Designing a minibinder for a MazF family transcriptional regulator

The binder covers an exposed strand of its target, a MazF family transcriptional regulator, along with the loops nearby. This surface offers backbone groups for hydrogen bonding and a run of nonpolar side chains, flanked by arginines. Every structure and outcome here is computed, and none is measured.

Target sequence: MSIEGKHTPGPWGIMAVAVNAEMMPVAIIGQLDRPEGLAGITDAFAVCMVPLHGDEGRPNVSMICAAPVMFGSLKMLRRSGGLSDAMNDHIDAVLALAVAGVNEGEHI

Starting binder, 94 residues: SDAEEEQREFFRKLFEAVEEAAELRERDGLSEEEFQEEIKTRVYAILEEFGLIEHPDDDLDIFVDFSDDSFIVIFVFPDGTEVPESFVDFFTSR

Predicted complex (target, then binder):
């Protein structure tokens, strides 16, 4: 079984920090290895903006940046052939959640 | 805390720099390009003062977008480069 994500490829990281007159800093998370033709266009490869304010800000950034790696790791485990049917079913369900609402021509 | 005070002082200087550049634009009739360059020059100096960069550094881009009474400053690092942890830490709430 093969599940392919259409999300922005990893690695994801903090590509920029934005601040405004209200002193509300946000991390702009996006693809660190961007195509050369789009250098200097931050919004074209931004995935999301995460507030750095509050105790959850930095942890949220770390969790979000890990998403492509976690997705890839689950796919690797699924292909390993060493897991129980129940565990494989669980991984398939998690991967399906990760691609929910995306092109349904792909099997989970 | 000392970190919160330093952060507030940074924002105060940032506001001053944007306002001073805007006054200069009105007074001297700066083009859009000249205005953006004036802002960038002032913001680089502030970053250096607060130790967020060690020297005026071509590896950091600054975008500044204004309205009449507001602005957004975006600090962009080159493709394939992570924003330095110390830079991010400066802007996290303590």
């Amino acid at each position: 079984m093969s599940i392919e994500g259409k999300h922005t490829p990893g690695p994801w990281g903090i590509m920029a920090v934005a601040v405004n007159a209200e002193m509300m800093p946000v991390a702009i998370i996006g693809q660190l290895d961007r195509p050369e033709g789009l250098a200097g266009i931050t919004d074209a490869f931004a995935v999301c903006m995460v507030p750095l304010h509050g105790d959850e800000g930095r942890p949220n950034v770390s969790m979000i940046c890990a998403a492509p790696v976690m997705f890839g790791s689950l796919k690797m485990l699924r292909r390993s052939g060493g897991l129980s049917d129940a565990m494989n079913d669980h991984i398939d369900a998690v991967l399906a959640l990760a691609v929910a609402g995306v092109n349904e021509g792909e099997h989970i | 805390s000392d970190a919160e005070e330093e952060q507030r002082e940074f924002f105060r200087k940032l506001f001053e720099a944007v306002e001073e550049a805007a006054e200069l634009r009105e007074r001297d009739g700066l083009s859009e390009e000249e205005f953006q360059e004036e802002i960038k020059t002032r913001v680089y100096a502030i970053l250096e003062e607060f130790g967020l960069i060690e020297h005026p550094d071509d590896d950091l881009d600054i975008f500044v977008d204004f309205s009449d009474d507001s602005f957004i400053v975006i600090f962009v690092f080159p493709d394939g480069t992570e924003v330095p942890e110390s830079f991010v830490d400066f802007f996290t709430s303590r």

Each design is made from, and compared with, the best design so far. Residues belong to the binder unless marked as the target's.

1. This design has leucine in place of Phe11 and methionine in place of both Ile74 and Phe75. Phe11, in the first helix, touches target Val19 and Met23. On the second strand, which pairs with the target, Ile74 touches target Ala18 and Phe75 target Val19. Is it true that predicted binding changes very little? It is, and the starting binder stays. Leu11 keeps the same partners, while Met74 and Met75 shift to target Ile28 and Val17, apparently trading one nonpolar contact for another.

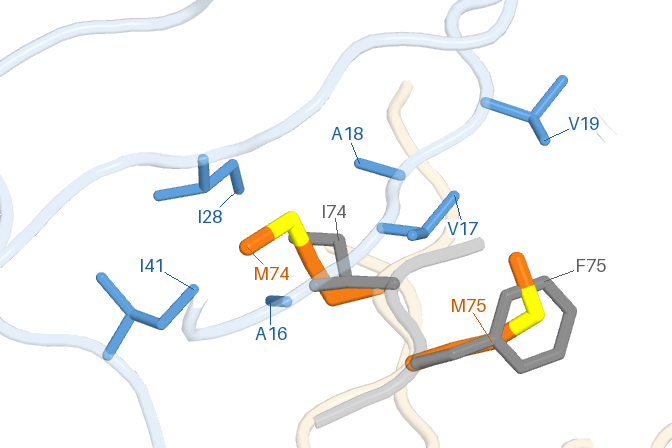
Methionine in place of Ile74 and Phe75 near target Val17, Ala18, Val19 and Ile28, with old side chains gray, new ones orange and target residues blue. The close-ups each come from a single predicted structure, whose polar contacts are dashed; some don't hold up in repeat predictions, and the text doesn't count them.

2. Phe15, in the first helix, rests on target Ala21 and Met23. Which way does predicted affinity move with valine in its place? It stays put, and Phe15 is retained. The shorter valine makes no lasting contact with the target, which suggests that the ring's contacts contribute little.

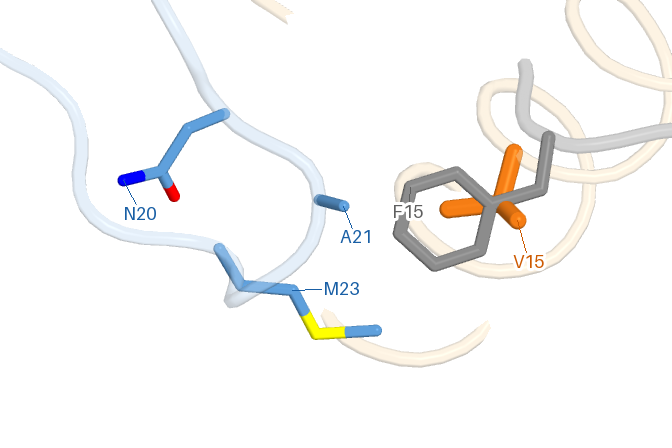
Valine in place of Phe15, beside target Asn20, Ala21 and Met23.

3. Asp79, in the loop after the pairing strand, forms a salt bridge with target Arg34. Does proline in its place hurt binding? No, it is predicted to help, and this becomes the best design so far. Pro79 lies against target Arg34 and Glu36. Phe77 gains a backbone hydrogen bond to target Arg34 and Asp89 a salt bridge to target Arg58, although Val83 loses its backbone bond to target Ile14. Proline may stiffen the loop usefully, and removing a negative charge near target Glu36 may also help.

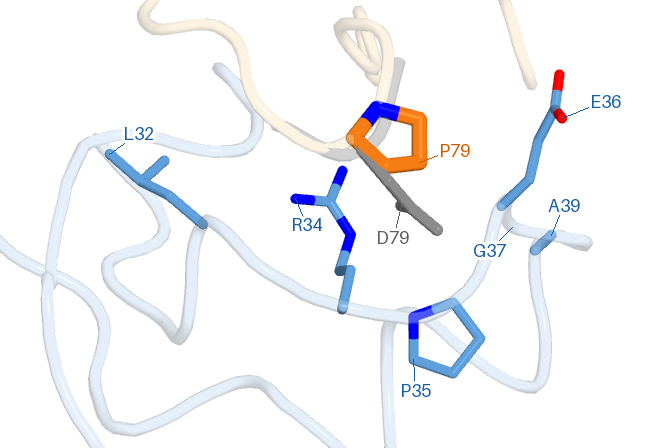
Proline in place of Asp79, beside target Arg34, Pro35 and Glu36.

4. Here valine is in place of Phe63, arginine in place of Ile74 and aspartate in place of Glu85. Phe63, on the first strand, has no regular target contact, Ile74 only grazes the target, and Glu85, in the third helix, pairs with target Arg58. Is the combination favourable or unfavourable? Neither; it is predicted to be neutral and is dropped. Arg74 touches target Ala18, and Asp85 keeps the salt bridge, so either acid seems to serve.

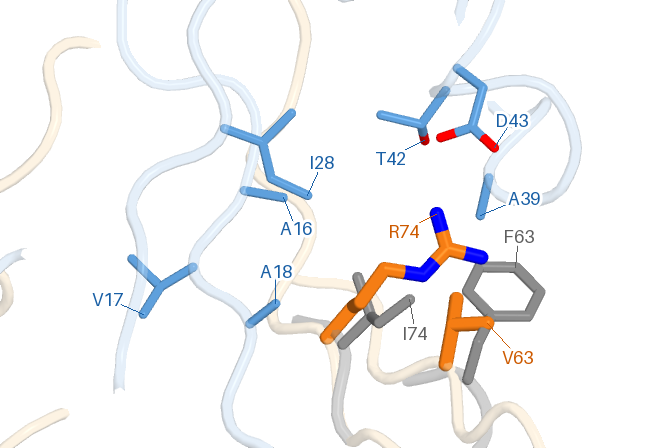
Arginine in place of Ile74 and valine in place of Phe63, near target Ala18, Ile28 and Thr42.

5. This design puts methionine in place of Phe75 and tyrosine in place of both Glu85 and Phe91. Phe75 covers target Val17 and Val19, Glu85 pairs with target Arg58, and Phe91, in the third helix, touches target Val19 and Pro25. Does predicted binding rise? No, it falls sharply, and the design is set aside. The binder cannot be placed reliably, so its new contacts are unknown. Since design 1 tolerates Met75, suspicion falls on the lost charge, the hydroxyl added beside a nonpolar patch, or the combination.

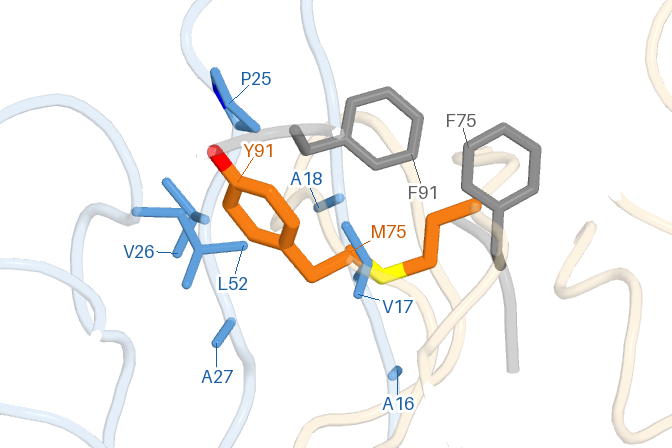
Tyrosine in place of Phe91 and methionine in place of Phe75, overlaid on the earlier design's pose near target Val17, Pro25 and Leu52.

6. Now methionine is in place of Tyr44, isoleucine in place of Val73 and tyrosine in place of Phe77. Tyr44, in the second helix, has no stable target contact, while strand residues Val73 and Phe77 bond to the backbone of target Val19 and Met15. Is it true that predicted binding hardly changes? Yes, and nothing is carried forward. Both backbone bonds persist, probably because the similar side chains preserve the strand's shape.

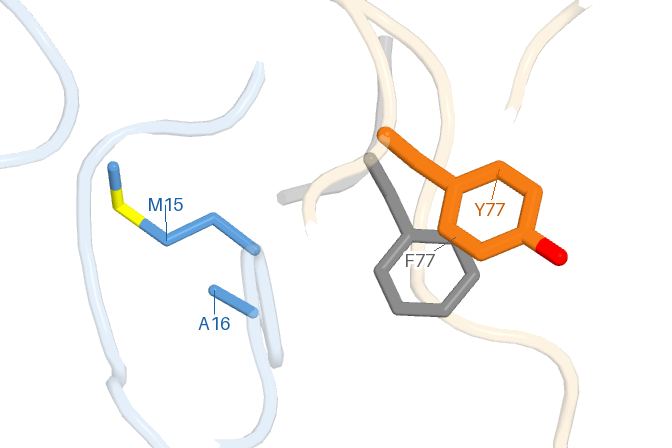
Tyrosine in place of Phe77, beside target Met15 and Ala16.

7. In the best design so far, Phe15 touches target Ala21. Where does affinity go with histidine in its place? It is predicted to stay level, so phenylalanine remains. His15 keeps the contact and adds a hydrogen bond to the backbone of target Ala21, which may merely replace a bond to water.

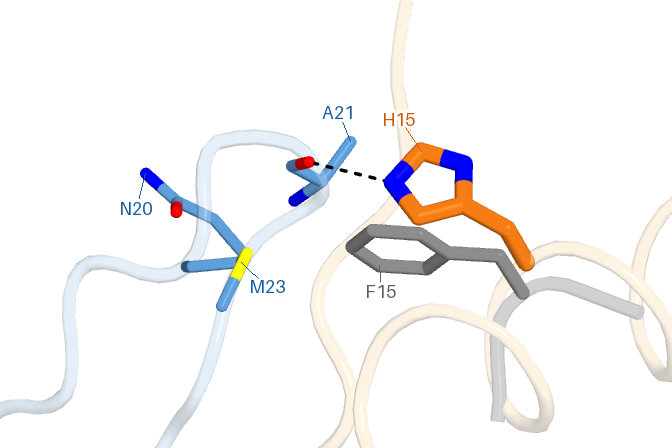
Histidine in place of Phe15, beside target Asn20, Ala21 and Met23.

8. This design has isoleucine in place of Phe15, glutamate in place of Ile74 and aspartate in place of Glu85. Phe15 touches target Ala21, Ile74 skims the target strand, and Glu85 pairs with target Arg58. Do the substitutions hurt? No, modelled binding is essentially unchanged, and they are not kept. Ile15 scarcely reaches target Ala21, Glu74 meets target Ile28, and Asp85 holds its salt bridge while Asp89 loses its own. Positions 15 and 74 appear permissive.

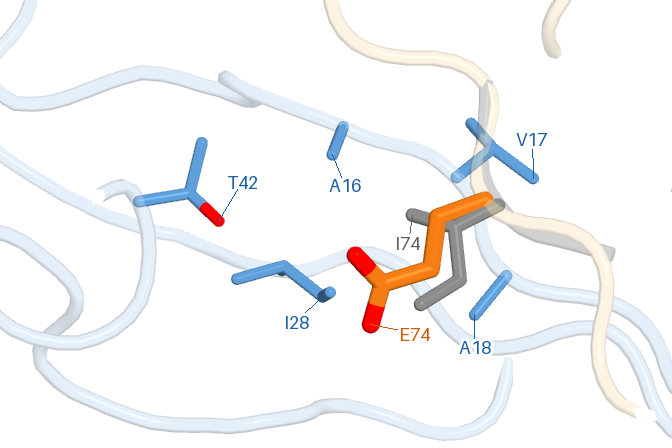
Glutamate in place of Ile74, near target Ala18, Ile28 and Thr42.

9. Here leucine is in place of Phe77, asparagine in place of Thr92 and proline in place of Ser93. Phe77 makes backbone bonds to target Met15 and Arg34, while Thr92 and Ser93, in the tail, touch target Leu52 and His53. Is this favourable or unfavourable? It is predicted to be strongly unfavourable and is discarded. No dependable bound structure emerges, so contacts cannot explain the loss, and no single substitution can be blamed.

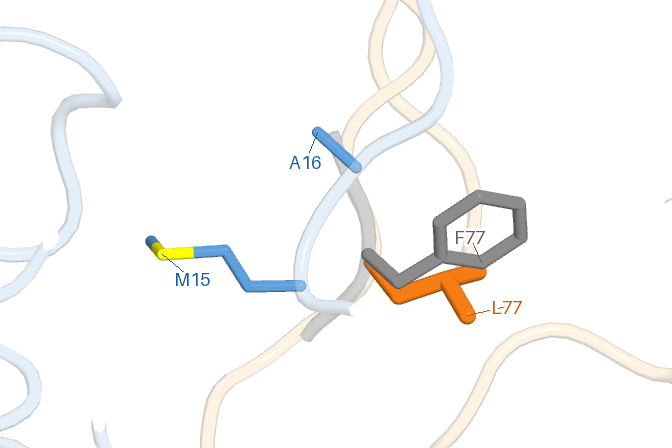
Leucine in place of Phe77, beside target Met15 and Ala16.

10. This design puts valine in place of Ile72, leucine in place of Glu82 and lysine in place of Val88. Ile72 brushes the target strand, loop residue Glu82 touches target Leu32, and Val88, in the third helix, meets target Ile14 and Arg58. Does predicted binding rise? No, it stays flat, and the best design so far stands. Lys88 keeps both partners but brings a positive charge near target Arg58. New contacts, such as Val72 with target Asn20, may offset that repulsion.

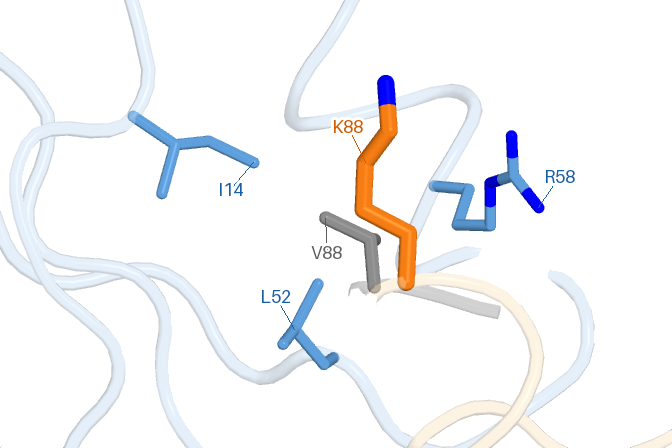
Lysine in place of Val88, beside target Ile14, Leu52 and Arg58.

11. Now valine is in place of Phe77, methionine in place of Val83 and tryptophan in place of Phe87. Phe77 bonds to target Met15 and Arg34, loop residue Val83 touches target Ile14, and Phe87, in the third helix, touches target Val17. Is it true that binding changes very little? By prediction it is, and none is adopted. Val77 keeps the backbone bonds. Met83 bonds to the backbone of target Ile14 and reaches target Ala16 and Val17, perhaps compensating as Trp87 and the Phe75 side chain lose contact.

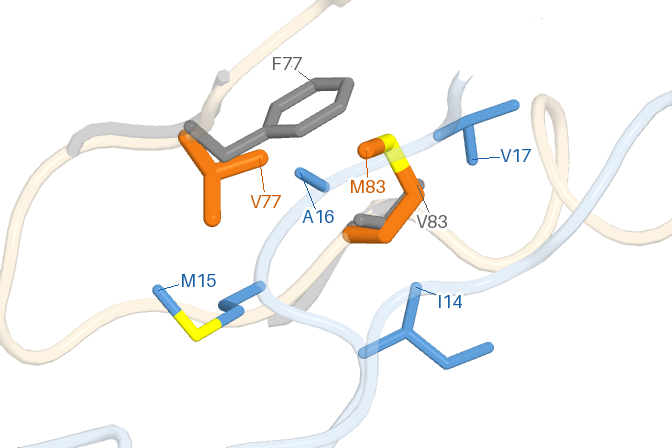
Valine in place of Phe77 and methionine in place of Val83, along target Ile14 to Val17.

12. This design has histidine in place of Val73, tyrosine in place of Phe77 and proline in place of Val83. Val73 and Phe77 pair with target Val19 and Met15, and Val83 touches target Ile14. Which way does predicted affinity move? Steeply downward, so the design is dropped. His73 loses the backbone bond to target Val19, whereas Tyr77 and Pro83 keep their partners. As design 6 tolerates Tyr77, histidine disturbing the strand pairing is a plausible cause, though proline may contribute.

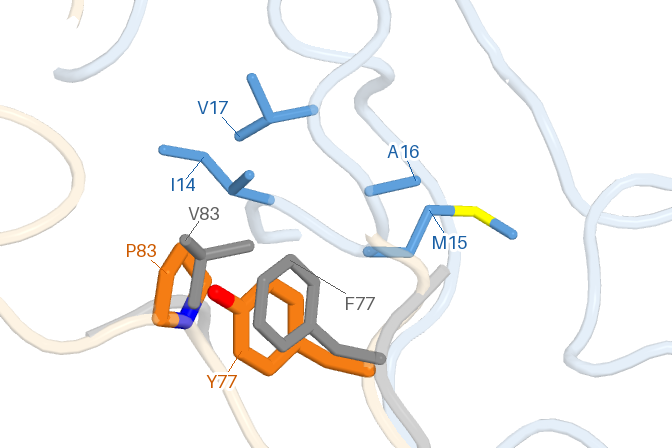
Tyrosine in place of Phe77 and proline in place of Val83, along target Ile14 to Val17.

13. Here serine is in place of Phe71 and methionine in place of both Val73 and Phe75. These strand residues pair with the backbone of target Ala21, Val19 and Val17, respectively. Does this hurt binding? Yes, severely in the prediction, and the design is rejected. No trustworthy bound arrangement is found. Aromatic and beta-branched residues suit strands, so replacing several together may destabilise the pairing edge.

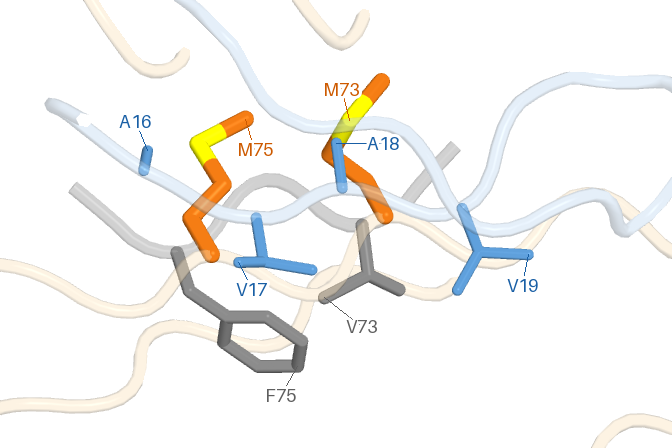
Methionine in place of Phe75 and Val73, along target Ala16 to Val19.

14. This design puts alanine in place of Pro78, leucine in place of Val88 and glutamine in place of Arg94. Loop residue Pro78 grazes target Arg34, Val88 meets target Ile14 and Arg58, and the terminal Arg94 has no settled contact. Is the set favourable or unfavourable? It is predicted to be favourable, and all three are carried forward. Leu88 keeps both partners, Ala78 lightly touches target Arg34 and Glu36, and Thr92 now reaches target Arg58, though Gly80 loses its backbone bond to target Leu32. The larger leucine may fill its space better, but its effect is not isolated.

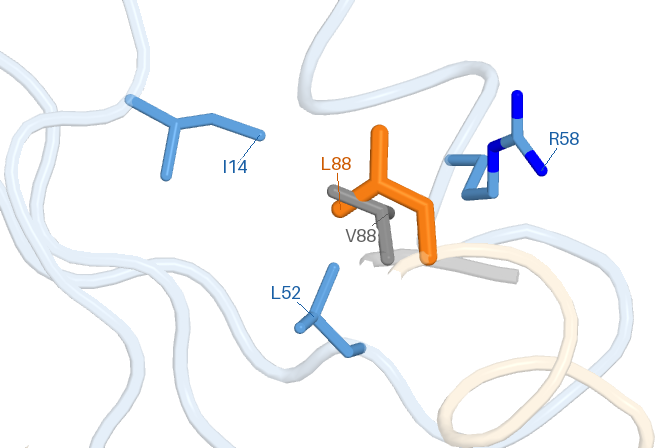
Leucine in place of Val88, beside target Ile14, Leu52 and Arg58.

15. Now threonine is in place of Ile72, tryptophan in place of Phe77 and asparagine in place of Gly80. Ile72 skims target Val19 and Asn20, Phe77 rests on target Ala16 besides making its backbone bonds, and loop residue Gly80 grazes target Arg34. Does predicted binding rise? Yes, and this becomes the best design so far. Trp77 extends to target Val17, Asn80 restores the backbone bond to target Leu32, and Thr72 stays marginal. Broader nonpolar cover and a better anchored loop may both contribute.

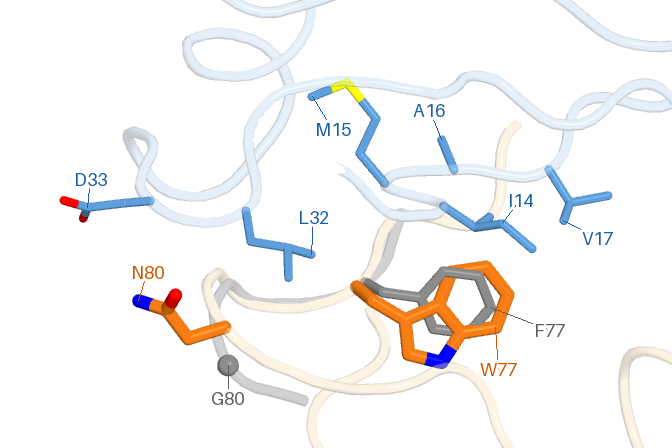
Tryptophan in place of Phe77 and asparagine in place of Gly80, near target Ala16, Val17 and Leu32.

16. This design has arginine in place of Ile74, phenylalanine in place of Trp77 and glycine in place of Asn80. Ile74 brushes the target strand, Trp77 covers target Ala16 and Val17, and Asn80 bonds to target Leu32. Is it true that predicted binding changes very little? No, it deteriorates, and the design is not kept. Arg74 bonds to the backbone of target Gly40, but Phe77 misses target Val17, Gly80 loses the loop's bond, and Phe63 leaves target Gly37 and Leu38. Since design 4 tolerates Arg74, the two reversals are the likelier cause.

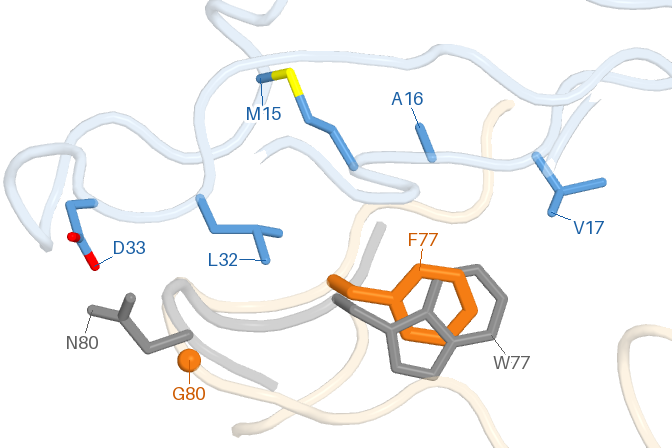
Phenylalanine in place of Trp77 and glycine in place of Asn80, near target Ala16, Val17 and Leu32.

Design 15 is the best overall. It carries Thr72, Trp77, Ala78, Pro79, Asn80, Leu88 and Gln94, and is predicted to bind far better than the starting binder, with a confidently modelled interface.

Final sequence: SDAEEEQREFFRKLFEAVEEAAELRERDGLSEEEFQEEIKTRVYAILEEFGLIEHPDDDLDIFVDFSDDSFTVIFVWAPNTEVPESFLDFFTSQ

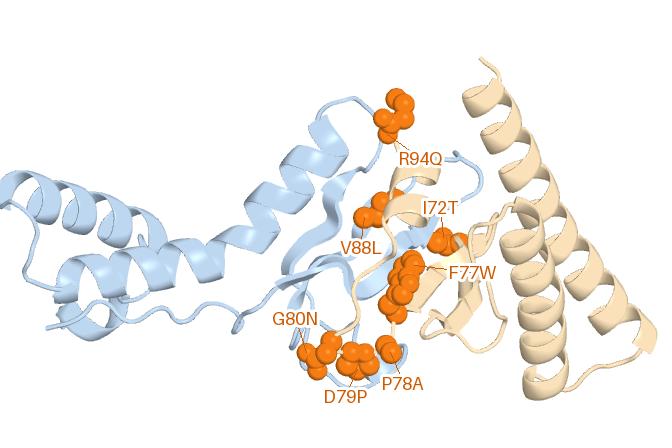
The whole final complex, with the target pale blue, the binder pale orange and side chains that differ from the start as orange spheres.

The predictions favour a binder that pairs a strand with the target's, joining the backbones of positions 73, 75 and 77 to target Val19, Val17 and Met15. Valine or isoleucine suits position 73, and the best design has phenylalanine at 75 and tryptophan at 77. In the following loop, proline at 79, against target Arg34 and Glu36, is the only gain traced to a single substitution. Asn80 accompanies a further gain and bonds to the backbone of target Leu32.

Around this strand, the favoured design places nonpolar side chains on nonpolar target residues: Phe11 on target Val19 and Met23, Val83 and Leu88 on target Ile14, Phe87 on target Val17, and Phe91 on target Pro25. Acids at 85 and 89 meet target Arg58, while positions 15 and 74 accept varied chemistry. The predictions disfavour replacing Phe71, Val73 and Phe75 together, as well as the combinations containing His73 with Pro83, Tyr85 with Tyr91, or Leu77 with Asn92 and Pro93, although none of those losses can be assigned to one residue.